# A nanobody against a NifU-like protein

The target is a nitrogen fixation NifU-like protein, from a family associated with iron–sulfur cluster assembly. The site spans several strands, the neighbouring helices and two cysteine-bearing loops. All structures and binding effects described here are computed, not measured.

Target sequence: MYTEKVMDHFENPRNSGEIENASGVGEVGNAKCGDIMRMYLEVEDGIIKDVKFKTFGCGAAVATSSMATELIKGKTLEEAEKITNKKVVEELGGLPSEKIHCSVLAEEAIRAAIKDYREKEKSQ

Starting nanobody: QLQLVESGGGLVQAGGSMRLSCAASGTSGIYSAGWHRQAPGKQRELVAKIIREDPYYDDSVKGRFTISRDNTKNTVYLQMNSLKVEDTAVYYCAAVIDWDGLDPYWGQGTQVTVSS

In silico complex, binder last:
Amino acid sequence: MYTEKVMDHFENPRNSGEIENASGVGEVGNAKCGDIMRMYLEVEDGIIKDVKFKTFGCGAAVATSSMATELIKGKTLEEAEKITNKKVVEELGGLPSEKIHCSVLAEEAIRAAIKDYREKEKSQ
Amino acid sequence: QLQLVESGGGLVQAGGSMRLSCAASGTSGIYSAGWHRQAPGKQRELVAKIIREDPYYDDSVKGRFTISRDNTKNTVYLQMNSLKVEDTAVYYCAAVIDWDGLDPYWGQGTQVTVSS
Repeated sequence: MYTEKVMDHFENPRNSGEIENASGVGEVGNAKCGDIMRMYLEVEDGIIKDVKFKTFGCGAAVATSSMATELIKGKTLEEAEKITNKKVVEELGGLPSEKIHCSVLAEEAIRAAIKDYREKEKSQ
Repeated sequence: QLQLVESGGGLVQAGGSMRLSCAASGTSGIYSAGWHRQAPGKQRELVAKIIREDPYYDDSVKGRFTISRDNTKNTVYLQMNSLKVEDTAVYYCAAVIDWDGLDPYWGQGTQVTVSS
């Protein structure tokens, strides 16, 4: 059903929270499961120094968001943009087929947050 | 058995306020709860959702509507202020019981009509 990693990341999510005055903020939703995710990035010199998230959805969305934030912390923006939902699911050891759609939220949120950061950088 | 019963709807003038309630009967905990609305000829849309203590609002209602829950009464509320004619709809309470649930339980709906 669910792997030990999925259960751990749901019950003990890494990087849950908000960042005040974040460098970039992305908010995305997945119409198929009605989940909403918000991701906050702190960026310095093209490096993601810190990341936080809030998820308003099912537990699979929480677990994928938790793993995704662990994968991008400390990475360059370019590296983080390449993270896919497939990579996140692989690192969690898999998800039930009916929950795969919920994992797309994390991938979209990463890209939305980076896009927001880059747009704010251009406006300075 | 778990049932969701909405109340508080009715007719109100634009600029007015209204409070919707959704009472859950049964002995279960609720992972998340929310309000959706459906205007004539439109798709049902999410208005607000609360998971544990964290609320989420659609942009069209942010700043005007407040979702809250009272776990001692197993009840979810939607406080609607500064109502507009476009808020006219049937409002549905939705609740998800299990942490990984896909299908919410739905109430019967309550009509909210905002007149100009």

Numbering runs sequentially along each chain, without an antibody scheme. In the starting model, the binder's CDR1 reaches target Gly57, CDR2 lies across target Phe56, and CDR3 extends from target Tyr2 and Phe10 to Lys99. Each candidate is made from the best design so far.

## CDR1 and CDR2 around target Phe56 and Gly57

Were the binder to take on Tyr31Leu, Ile51Leu and Arg52Ile, the predicted result would be weaker binding. Originally, Tyr31 hydrogen-bonds to the backbone of target Gly57, Ile51 rests against target Phe56 and Gly57, and Arg52 grazes target Phe10. Leucine lacks tyrosine's hydroxyl, which may matter, but the candidate has no reliable pose and no single mutation can be blamed.

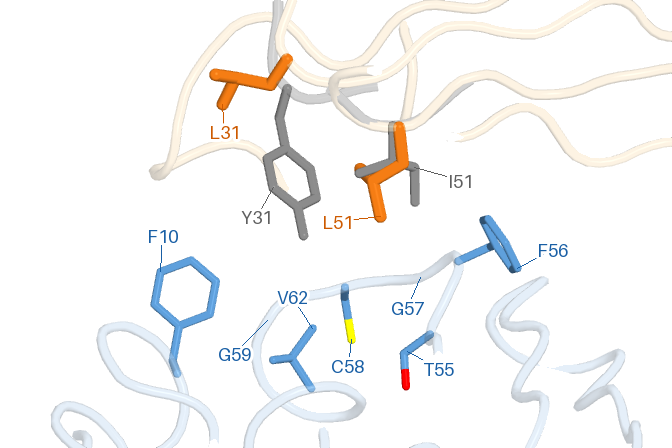
Ile51Leu and Tyr31Leu overlaid on the earlier pose near target Phe10, Phe56 and Gly57, with old side chains gray, new ones orange and target residues blue. The close-ups each come from a single predicted structure, whose polar contacts are dashed; the text follows the consensus of the predictions, so the two can differ.

Following Tyr31Lys and Asp100Leu, the binder is expected to hold the target less tightly. Asp100 normally sits against target Tyr2 and hydrogen-bonds to it, a bond leucine's side chain cannot make. Lysine meanwhile replaces a rigid ring with a flexible, charged chain. Either could hurt, though the new arrangement is uncertain.

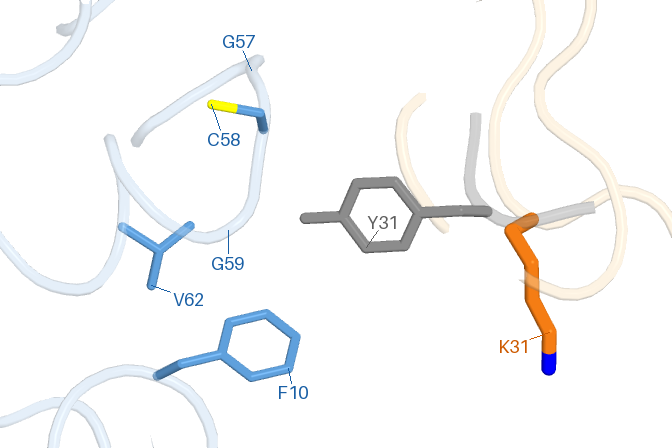
Tyr31Lys overlaid on the earlier pose beside target Phe10, Gly57 and Cys58.

Next is Arg52Ser with Asp54Asn, whose computed binding is weaker than the starting design's. Asp54 forms a salt bridge with target Lys54, and asparagine keeps the shape but drops the charge. Serine probably falls short of target Phe10. Without a dependable pose, both explanations remain inferences.

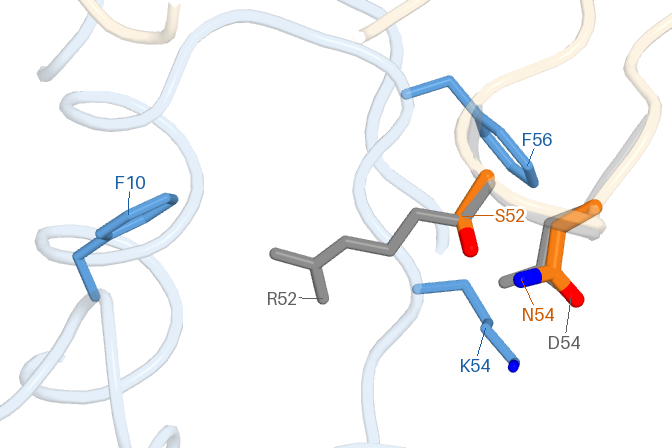
Asp54Asn and Arg52Ser overlaid on the earlier pose with target Phe10, Lys54 and Phe56.

For Tyr31Phe, Tyr56Glu and Leu102Val, the predicted effect is unfavorable. Binder Tyr56 hydrogen-bonds to target Glu27 and covers target Ile36 and Phe56, so glutamate would remove a ring and bring like charges together. Phenylalanine also lacks Tyr31's hydroxyl, and valine shortens the side chain resting on target Lys99. The model cannot place this candidate convincingly.

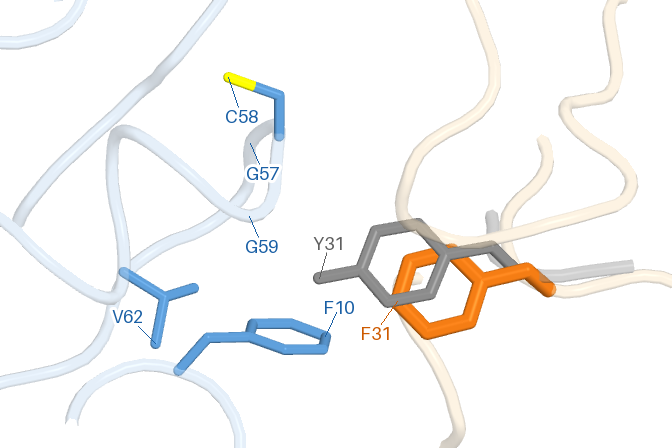
Tyr31Phe overlaid on the earlier pose near target Phe10, Gly57 and Cys58.

Versus the starting design, Ile51Pro with Arg52Ser is predicted to bind worse. Proline could distort CDR2 where Ile51 meets target Phe56 and Gly57, while serine again shortens the residue beside target Phe10. No trustworthy pose emerges, and the starting sequence remains the best design so far.

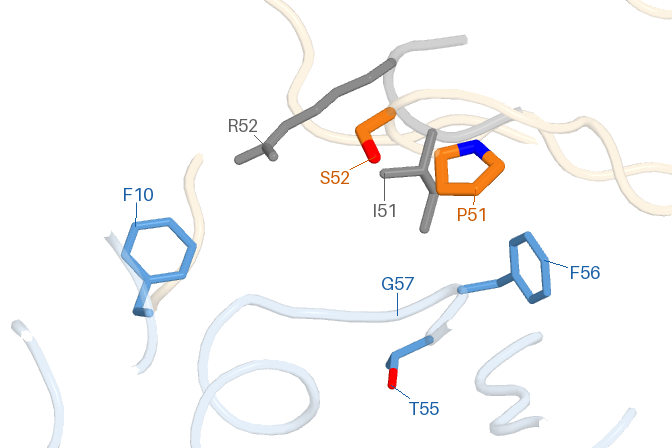
Ile51Pro and Arg52Ser beside target Phe10, Phe56 and Gly57.

## The centre and its flanks at target Lys99 and Glu27

Were the binder to take on Ile51Leu and Leu102Ser, the result would be a large improvement in predicted binding. Leu51 meets target Phe56 and Gly57 just as isoleucine does, while Ser102 trades a nonpolar contact with target Lys99 for a hydrogen bond. A polar partner plausibly suits that lysine better, although the reshaped side chain at 51 may contribute too. Both mutations are carried forward.

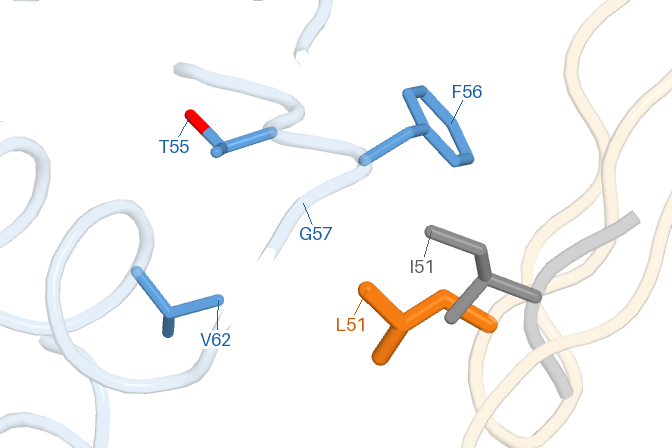
Ile51Leu against target Thr55, Phe56, Gly57 and Val62.

Following Tyr31Pro, the binder is expected to bind far less tightly. In the best design so far, Tyr31 lies against target Phe10 and Cys58 as well as bonding to the Gly57 backbone. Proline offers neither the aromatic surface nor the hydroxyl, and may bend CDR1. The pose is unresolved, but here the loss traces to one position.

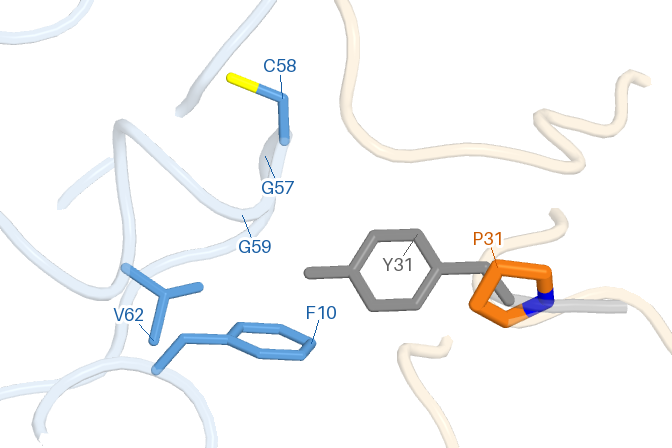
Tyr31Pro overlaid on the earlier pose beside target Phe10, Gly57 and Cys58.

The next candidate combines Tyr56Trp, Gly101Ser and Ser102Asp, and its modelled binding is stronger. Trp56 keeps the hydrogen bond to target Glu27, though it no longer packs against that residue, and still covers target Ile36 and Phe56. Ser101, like glycine, only brushes target Cys58 and Lys99. Asp102 turns the hydrogen bond with target Lys99 into a salt bridge, an attractive explanation that this candidate does not isolate. All three mutations are kept.

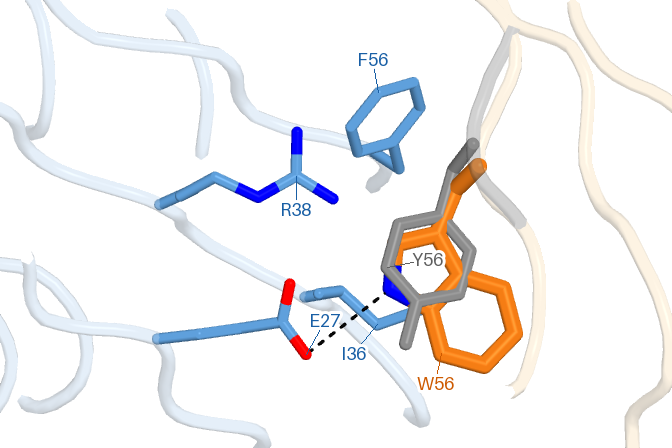
Tyr56Trp among target Glu27, Ile36, Arg38 and Phe56.

## The patch around target Phe10

For Tyr31Glu, the predicted effect is strongly unfavorable. Glutamate merely grazes target Phe10, giving up tyrosine's packing on Phe10 and Cys58 and its bond to Gly57. Binder Leu51 also loses touch with target Gly57. A carboxylate seems a poor substitute where a ring covers nonpolar surface and a hydroxyl reaches the backbone.

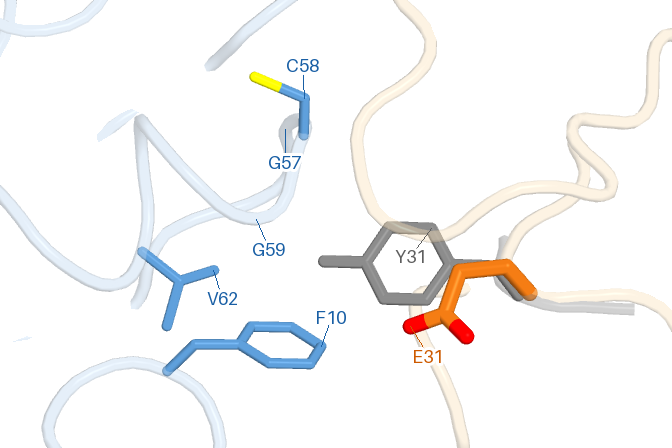
Tyr31Glu near target Phe10, Gly57 and Cys58.

Versus the best design so far, Tyr31Ile with Trp99Glu is computed to bind far worse. Binder Trp99 nestles among target Tyr2, Met7, Phe10 and Gly59, with a main-chain hydrogen bond to Gly59. Glutamate would put a charge into this largely hydrophobic patch just as the neighbouring ring at 31 disappears. There is no credible pose to confirm that picture.

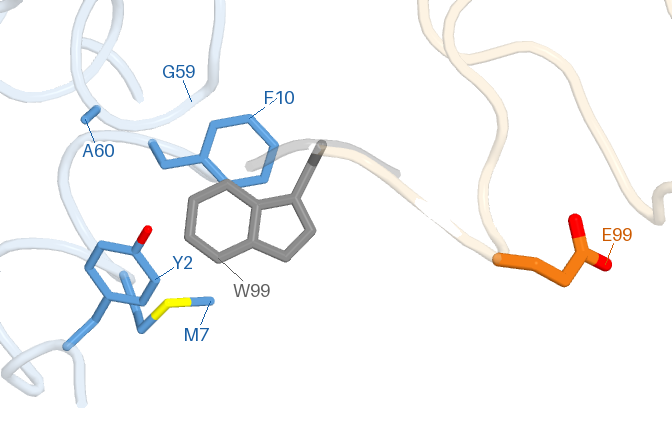
Trp99Glu overlaid on the earlier pose among target Tyr2, Met7, Phe10 and Gly59.

Were the binder to adopt Arg52Phe, Trp56Gln and Trp99Phe, predicted binding would fall sharply. In the best design so far, Arg52 leans on target Phe10 and hydrogen-bonds to its backbone, which a phenyl ring cannot do. The other mutations shrink the surfaces covering target Ile36 and Phe56 on one side and Tyr2, Met7 and Phe10 on the other. The placement is doubtful, and these possible costs cannot be separated.

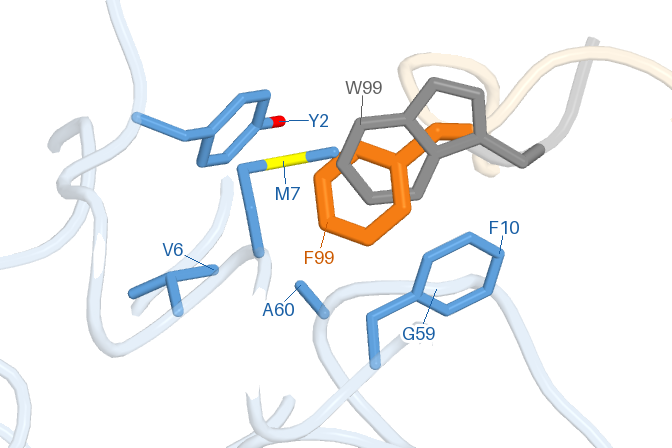
Trp99Phe beside target Tyr2, Val6, Met7 and Phe10.

## The strand face and the surrounding loops

Following Pro55Thr, the binder is predicted to bind more tightly. Proline skims target Phe56, and threonine only skims Phe56 and Lys54. Elsewhere, binder Lys49 loses its hydrogen bond to the target Phe56 backbone, Leu51 its contact with target Gly57, and Asp54 its salt bridge with target Lys54. The contacts do not explain the gain, though removing proline may let CDR2 settle differently. Thr55 is carried forward.

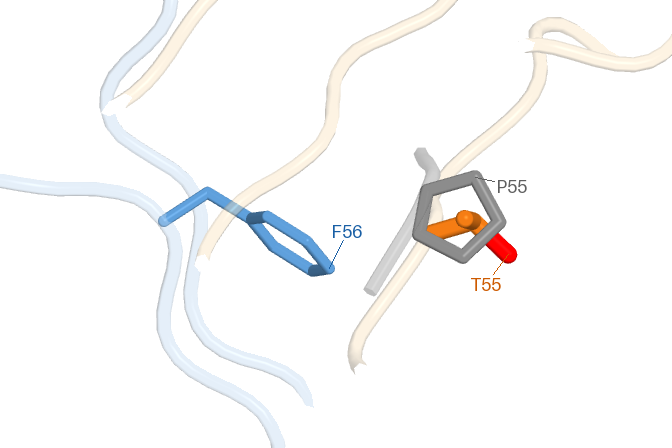
Pro55Thr next to target Phe56.

Next comes Tyr31Ser with Asp102Arg, whose computed binding is weaker than that of the best design so far. Ser31 makes no lasting contact where tyrosine engages target Phe10, Gly57 and Cys58. Arg102 gives up the salt bridge to target Lys99 but forms one with target Asp35, lies against Cys58 and hydrogen-bonds to His101. These may partly offset the missing tyrosine, but arginine's own effect is unknown.

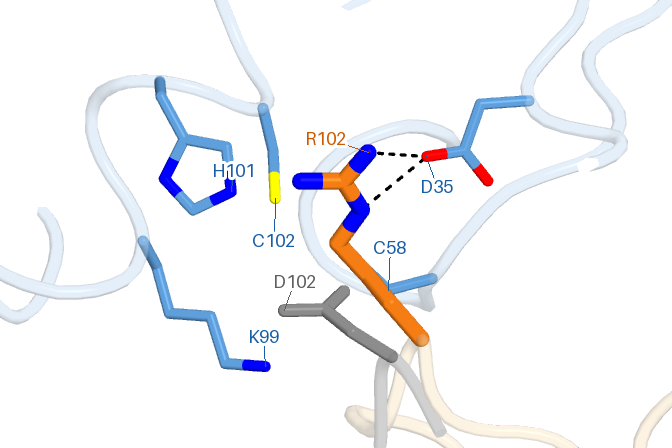
Asp102Arg among target Asp35, Cys58, Lys99 and His101.

For Leu51Val, the modelled effect is unfavorable. Valine still touches target Phe56, and binder Lys49 regains its bond to that residue's backbone, but Tyr31 loses its hydrogen bond to target Gly57. The shorter, β-branched side chain may alter how CDR1 and CDR2 sit together. Leucine stays.

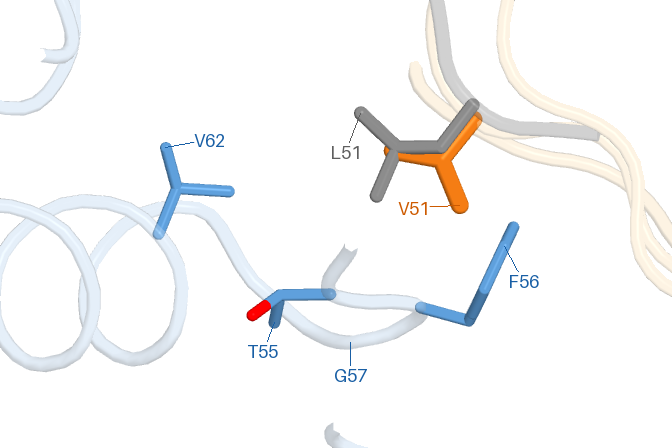
Leu51Val beside target Thr55, Phe56, Gly57 and Val62.

Versus the best design so far, the combination of Asp54Tyr, Thr55Phe and Trp99Leu is expected to bind far worse. Bulky rings replace the small residues beside target Lys54 and Phe56 and could crowd that strand. Leucine offers much less surface than tryptophan to target Tyr2, Met7 and Phe10. With no settled pose, either explanation is tentative.

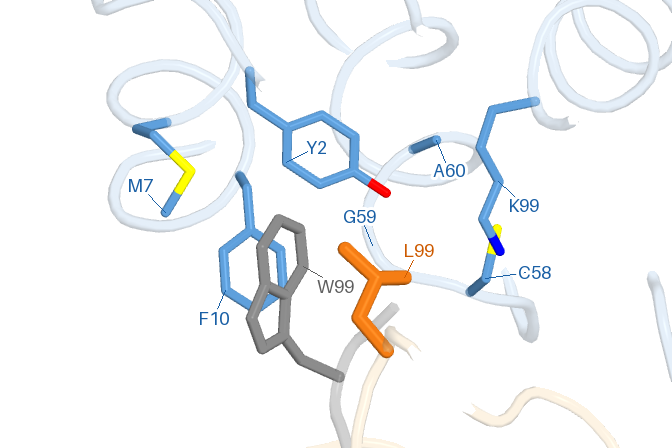
Trp99Leu overlaid on the earlier pose near target Tyr2, Met7, Phe10 and Gly59.

Were the binder to take on Leu51Asp, Asp54Glu and Thr55Ala, the result would be a large loss of predicted binding. Asp51 and Glu54 both retain contact with target Phe56, and Glu54 exchanges packing on target Lys54 for a salt bridge. Ala55 remains peripheral, while Tyr31 loses contact with target Cys58. The cost of pressing a charge at 51 against an aromatic ring plausibly outweighs the new ion pair.

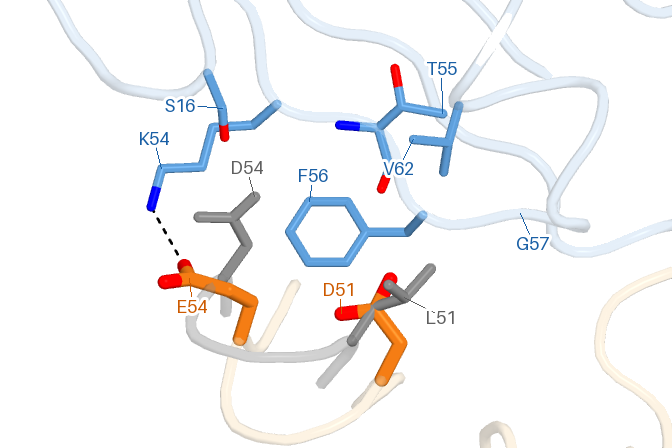
Asp54Glu and Leu51Asp near target Lys54, Phe56 and Gly57.

## The whole interface

The best design overall carries Ile51Leu, Pro55Thr, Tyr56Trp, Gly101Ser and Leu102Asp, and is predicted to bind far better than the starting nanobody.

Final sequence: QLQLVESGGGLVQAGGSMRLSCAASGTSGIYSAGWHRQAPGKQRELVAKILREDTWYDDSVKGRFTISRDNTKNTVYLQMNSLKVEDTAVYYCAAVIDWDSDDPYWGQGTQVTVSS

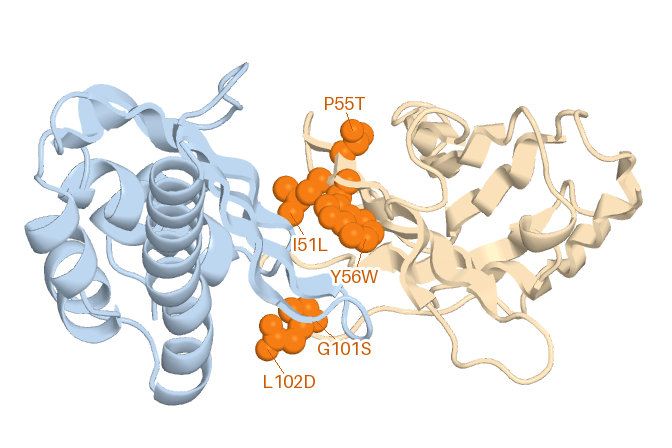
The final complex, with the target pale blue, the binder pale orange and side chains that differ from the start as orange spheres.

The predictions favor an aromatic core with polar groups matched to the target. At binder position 31 they favor tyrosine, its ring against target Phe10 and Cys58 and its hydroxyl at the Gly57 backbone. At 99 they favor tryptophan across target Tyr2, Met7 and Phe10: every candidate replacing it fares far worse, although each carries other mutations. At 56, a ring that also donates a hydrogen bond, tryptophan or tyrosine, suits target Ile36, Phe56 and Glu27.

Around that core, the models prefer leucine to valine at binder position 51 and threonine to proline at 55. Serine and then aspartate at 102, facing target Lys99, each accompany a predicted gain. Binder Lys49, Arg52 and Asp100 add support at target Gly34, Phe10 and Tyr2 respectively, whereas a salt bridge to target Lys54 appears dispensable. The predictions argue against shrinking the aromatic residues, putting acidic side chains on the nonpolar patches, or giving up core contacts for extra ion pairs at the rim.